The binder, a 64-residue minibinder, covers a helix and the following loop on a type II toxin-antitoxin system RelE/ParE family toxin from Hymenobacter. This surface mixes aromatic and aliphatic side chains with charged ones. All structures and binding outcomes here are computed predictions, and none is measured in an experiment.

Target sequence: MSDSNGQIRSLKIYGDEFWTFYNKQNQKIQDRILWTFRLIREIPVVPEKYLKHLTGTVGLYEIRISAGSDIFRIFCFFDEGRLVIVLNGFQKKTQKTPPNEIERAERLRKQYYEDKAK

Starting binder sequence: QKLEDMDFDPETMAEFMRAYLEEYGGKNPKAEELLKEFEKAVENGASEEEAERIFEKFIKFIAQ

## Design 1

Is A19P/E56A a gain or a loss for predicted binding?

Result: A large loss, so the starting design stays. Beforehand, binder Ala19 rests against target Lys49, and binder Glu56 forms a salt bridge with target Arg38. The edited binder cannot be placed reliably. Proline may disrupt the first helix, and alanine cannot keep the bridge, but the two effects are not separated.

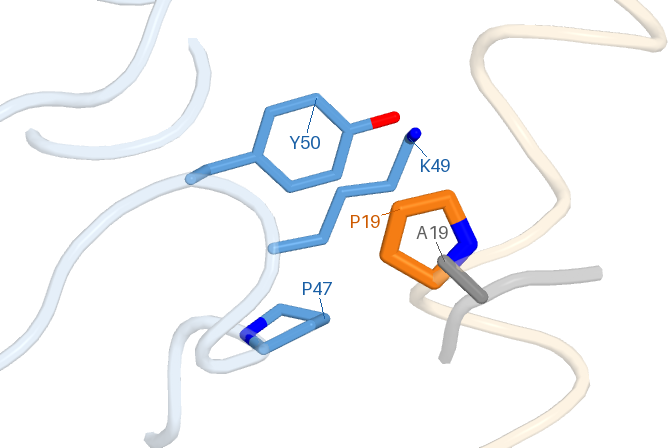
A19P overlaid on the earlier pose, with the old side chain gray, the new one orange, and target Pro47, Lys49 and Tyr50 blue. These views use one predicted model apiece and draw its polar contacts as dashes; the text goes by what most predictions agree on, which may be fewer bonds.

## Design 2

What does T12E do to predicted binding strength?

Result: It increases, and the edit is kept. In the binder's first helix, Thr12 touches target Trp35. Glu12 keeps that contact and adds packing and a salt bridge with target Arg32, which binder Glu15 gives up. Position 12 may be the better place from which to meet that positive charge.

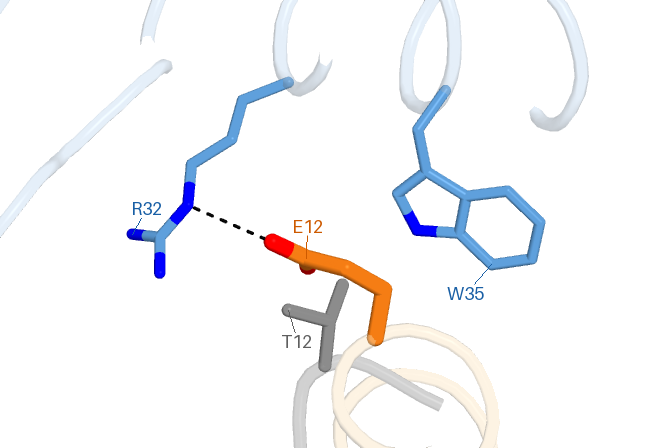
T12E beside target Arg32 and Trp35.

## Design 3

Can E15D be expected to help the binder engage its target?

Result: No, it is predicted to be detrimental and is dropped. In the best design so far, Glu15 of the binder's first helix forms a salt bridge with target Lys49. Aspartate only grazes target Lys49 and Tyr50, probably because it carries the same charge on a shorter arm.

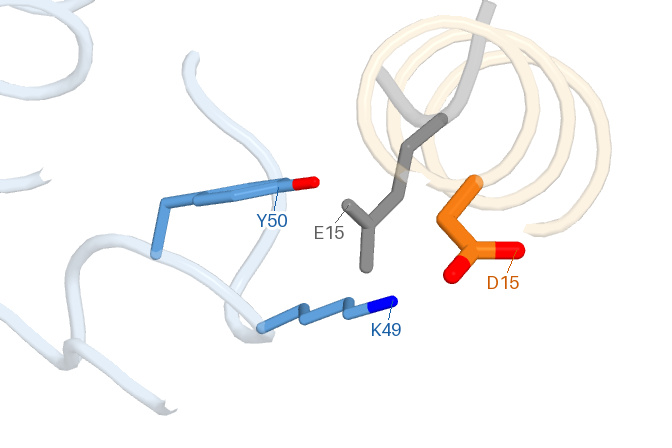
E15D beside target Lys49 and Tyr50.

## Design 4

Which label fits M6Y/Y24V: beneficial, detrimental or neutral?

Result: Beneficial in the prediction, and both edits are kept. In the binder's opening loop, Tyr6 retains methionine's contacts with target Asp31, Leu34 and Trp35 and adds a hydrogen bond to target Arg38. In the first helix, the smaller Val24 still meets target Val45 and Pro47, while binder Tyr20 gains contact with target Ile43. Neither edit can be credited alone.

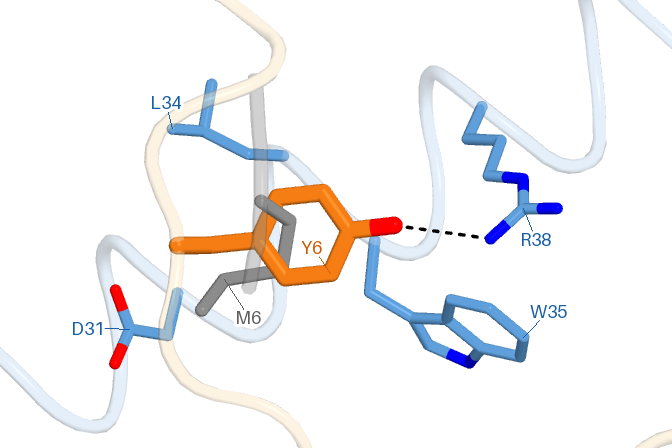
M6Y among target Asp31, Leu34, Trp35 and Arg38.

## Design 5

True or false: E15F/A63D weakens predicted binding?

Result: True, by a wide margin, and both edits are dropped. Binder Glu15 by now only brushes target Lys49 and Tyr50, while Ala63, in the binder's third helix, sits against target Pro44. No dependable pose emerges after the edits. A bulky ring at 15 or a charge beside the target proline could be responsible.

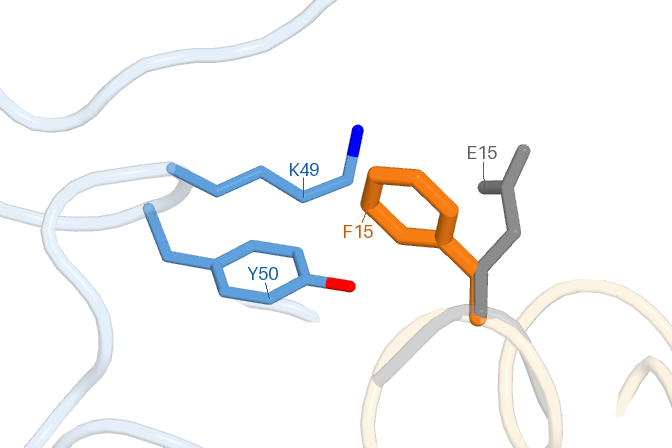
E15F overlaid on the earlier pose, near target Lys49 and Tyr50.

## Design 6

Would you call Y6R/I62F a gain or a loss for modelled binding?

Result: Seemingly a large loss, so neither edit stays. Binder Arg6 gives up tyrosine's packing and hydrogen bond, scarcely reaching target Asp31 and Leu34. In the binder's third helix, Ile62 lies against target Ile43, whereas Phe62 finds no lasting partner. Both sites lose contacts, so the blame cannot be assigned to one.

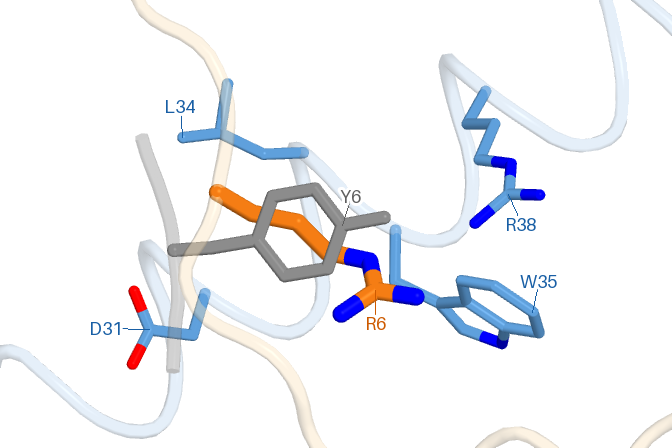
Y6R with target Asp31, Leu34, Trp35 and Arg38.

## Design 7

How does F16M affect computed binding strength?

Result: It decreases, and Phe16 stays. From the binder's first helix, this residue contacts target Leu39, Ile43, Pro47 and Tyr50, with a backbone hydrogen bond to the last. Methionine instead meets target Arg32 and Trp35 in a shifted pose. The broad, rigid ring probably seats the binder in that hydrophobic patch better than a flexible chain can.

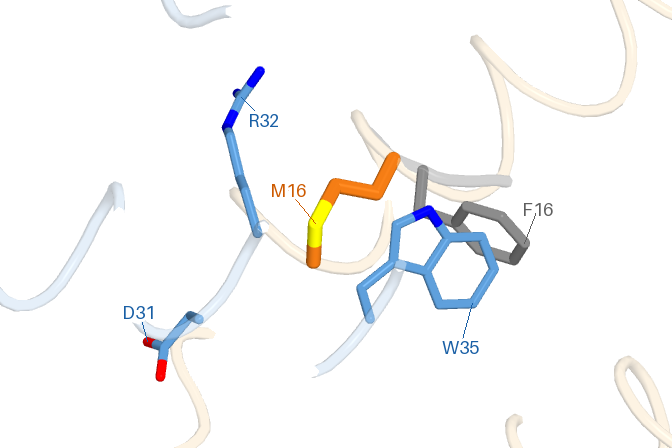
F16M near target Asp31, Arg32 and Trp35, with the old binder overlaid on the new pose.

## Design 8

Can Y6K be regarded as beneficial?

Result: No, it is predicted to be inconsequential, and binder Tyr6 stays. Lysine keeps contact with target Asp31 but loses target Leu34, Trp35 and the hydrogen bond to Arg38. Its positive charge may compensate near the aspartate. This tolerance casts suspicion on I62F in the earlier pair, although lysine and arginine need not behave alike.

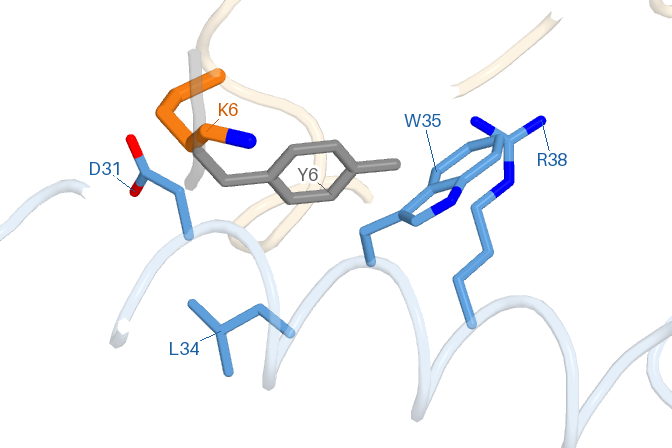
Y6K with target Asp31, Leu34, Trp35 and Arg38.

## Design 9

Is M13L beneficial, detrimental or neutral?

Result: Detrimental in the prediction, so it is dropped. Both side chains reach target Trp35 from the first helix, so the local contact does not explain the loss. The cost may be indirect: among other changes, binder Glu12 loses target Trp35 and binder Leu3 loses target Leu34.

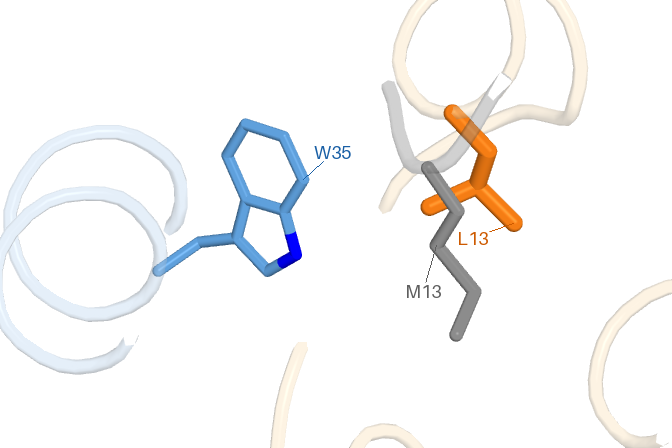
M13L beside target Trp35.

## Design 10

True or false: F8I is predicted to make a weaker binder?

Result: False, predicted binding strengthens, and the edit is kept. Phe8, in the binder's opening loop, has no stable contact, whereas Ile8 nestles against target Asp31, Arg32 and Trp35. Binder Phe16 also gains target Trp35 as binder Met13 draws away. The compact, branched side chain seems to fit well enough to outweigh losing the hydrogen bond from binder Tyr6 to target Arg38.

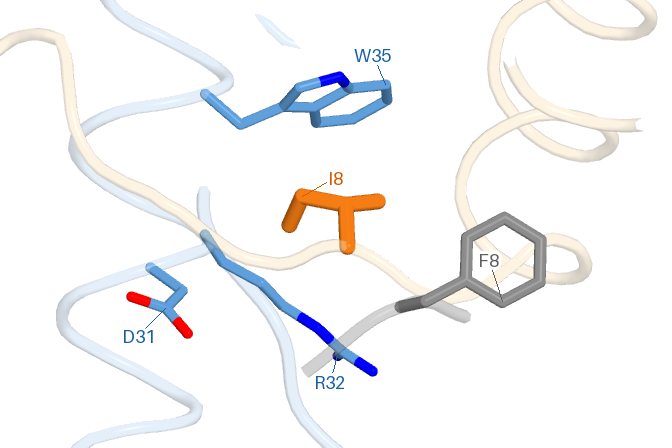
F8I near target Asp31, Arg32 and Trp35, with the old binder overlaid on the new pose.

## Design 11

Does M13H/E15D bring a gain or a loss in predicted binding?

Result: Seemingly neither, and the pair is set aside. Binder His13 packs against target Trp35 and hydrogen-bonds to it, where methionine makes only glancing contact. Either acid at binder position 15 merely skims target Lys49 and Tyr50. E15D may cost less now that there is no salt bridge to lose, or histidine may offset it.

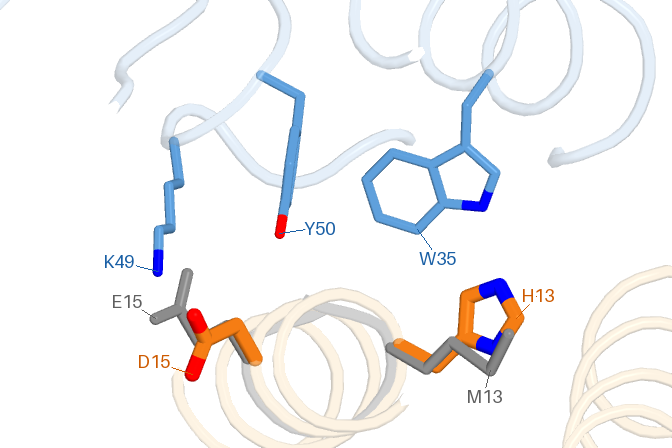
M13H/E15D with target Trp35, Lys49 and Tyr50.

## Design 12

What is the impact of L3F on modelled binding strength?

Result: It is essentially unaffected, so Leu3 stays. This binder loop residue contacts target Trp19 and Leu34, while phenylalanine contacts target Leu34 and Arg41. The exchange of partners appears to be an even trade.

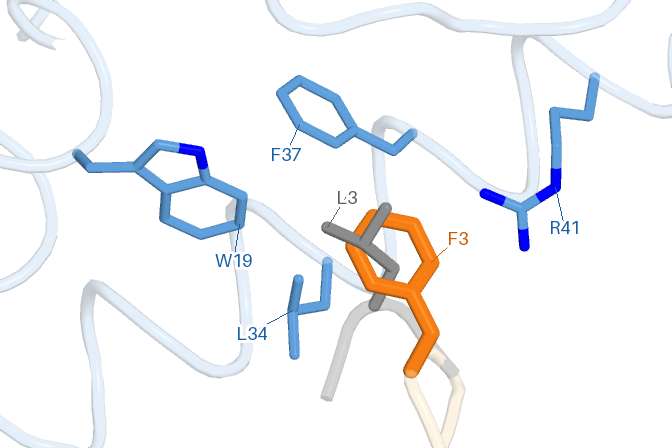
L3F with target Trp19, Leu34, Phe37 and Arg41.

## Design 13

Can A63S be counted as helpful for engaging the target?

Result: No, it makes little predicted difference and is not kept. Binder Ala63 now only brushes target Glu42 and Pro44. Serine adds a hydrogen bond to the backbone of target Glu42, which may simply replace bonds to water.

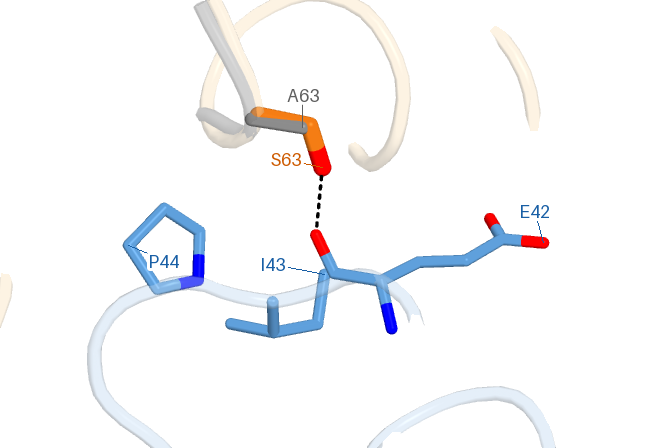
A63S beside target Glu42, Ile43 and Pro44.

## Design 14

Which describes I62V: beneficial, detrimental or neutral?

Result: Neutral in the prediction, and binder Ile62 stays. The shorter valine loses most of the contact with target Ile43. Binder Tyr20 picks up contact with that residue, perhaps making up the difference.

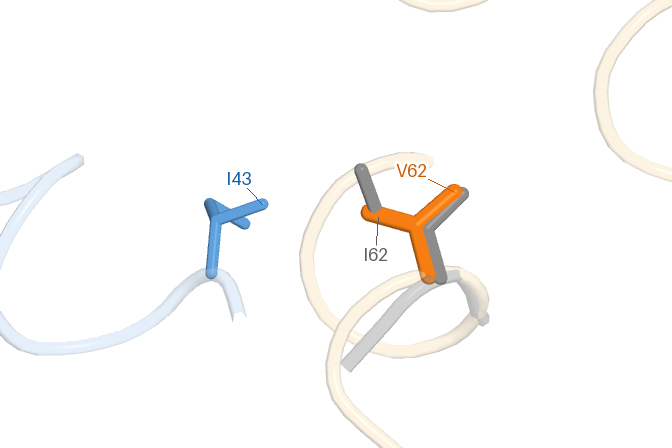
I62V beside target Ile43.

## Design 15

True or false: L3Y/V24P lowers computed binding strength?

Result: False; it barely shifts, and neither edit is kept. Binder Tyr3 loses target Trp19 and hardly reaches Leu34. Binder Pro24 loses target Val45 and Pro47. These losses do not explain the unchanged outcome, but suggest that both positions are peripheral.

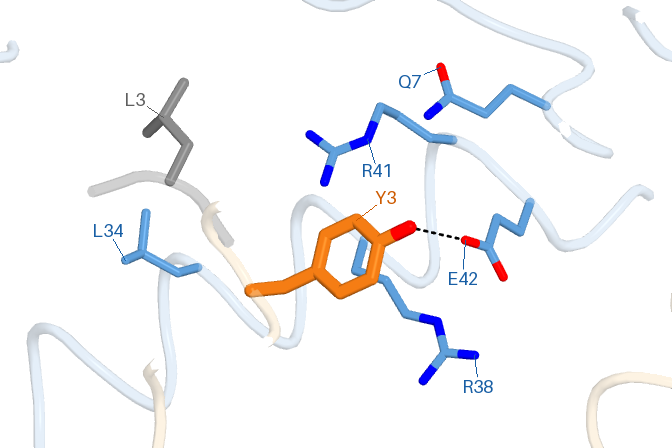
L3Y near target Leu34, Arg38, Arg41 and Glu42, with the old binder overlaid on the new pose.

## Design 16

Is E12P/E23Q a gain or a loss for expected binding?

Result: Seemingly a wash, so the best design so far stands. Binder Pro12 loses the salt bridge to target Arg32 but lies against both Arg32 and Trp35. That packing may compensate, and proline is often tolerated near the start of a helix. Further along, binder Gln23 sheds glutamate's packing with target Pro47 and Glu48 but keeps the hydrogen bond to the latter's backbone.

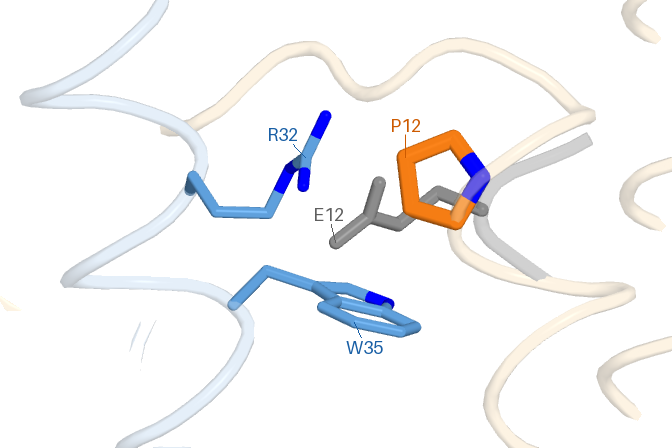
E12P beside target Arg32 and Trp35.

## Design 17

How does D7N change predicted binding strength?

Result: It stays about the same, and the edit is not kept. Both residues hydrogen-bond to target Asp31 through the backbone of the binder's loop, which probably explains why the side chain matters little.

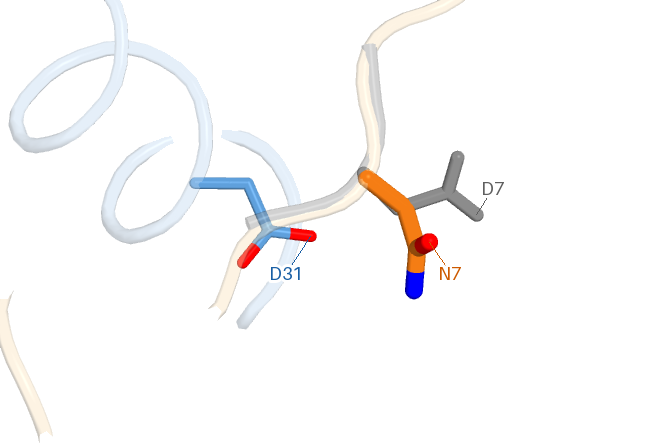
D7N beside target Asp31.

## What the target wants

The best design overall is Design 10, which carries M6Y/F8I/T12E/Y24V. It is predicted to bind far better than the start, with a confidently modelled interface.

Final binder sequence: QKLEDYDIDPEEMAEFMRAYLEEVGGKNPKAEELLKEFEKAVENGASEEEAERIFEKFIKFIAQ

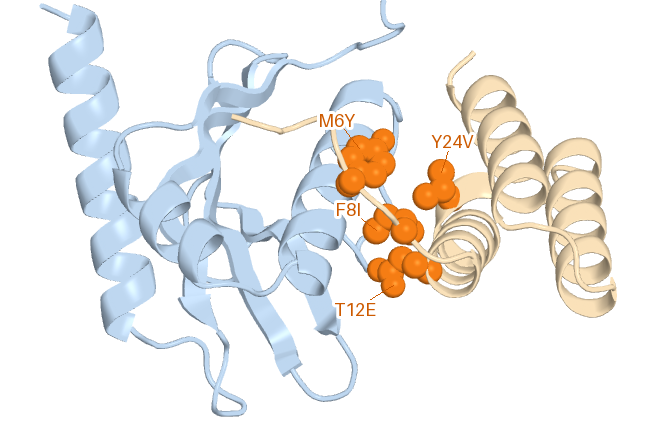
The final complex, with the target pale blue, the binder pale orange and the side chains that differ from the start as orange spheres.

The predictions favor covering two hydrophobic areas. Around target Trp35, they favor a compact, branched side chain at binder position 8 and methionine over leucine at 13. Tyrosine at 6 packs broadly there, though lysine does about as well. Across target Leu39, Ile43, Pro47 and Tyr50, they favor an aromatic ring at binder position 16, supported by aliphatic residues at 59 and 62.

At the edges, the favored binder reaches target Arg32 from position 12, where glutamate improves on threonine. It also retains an acid at 56 facing target Arg38 and a hydrogen-bonding side chain at 23 for the backbone of target Glu48. Binder positions 3, 7 and 24 appear tolerant, and an extra hydrogen bond need not help.

The predictions argue against methionine at binder position 16 and against shortening binder Glu15 while it bridges to target Lys49. They strongly disfavor A19P/E56A, E15F/A63D and Y6R/I62F, although each of those warnings applies to the pair as a whole.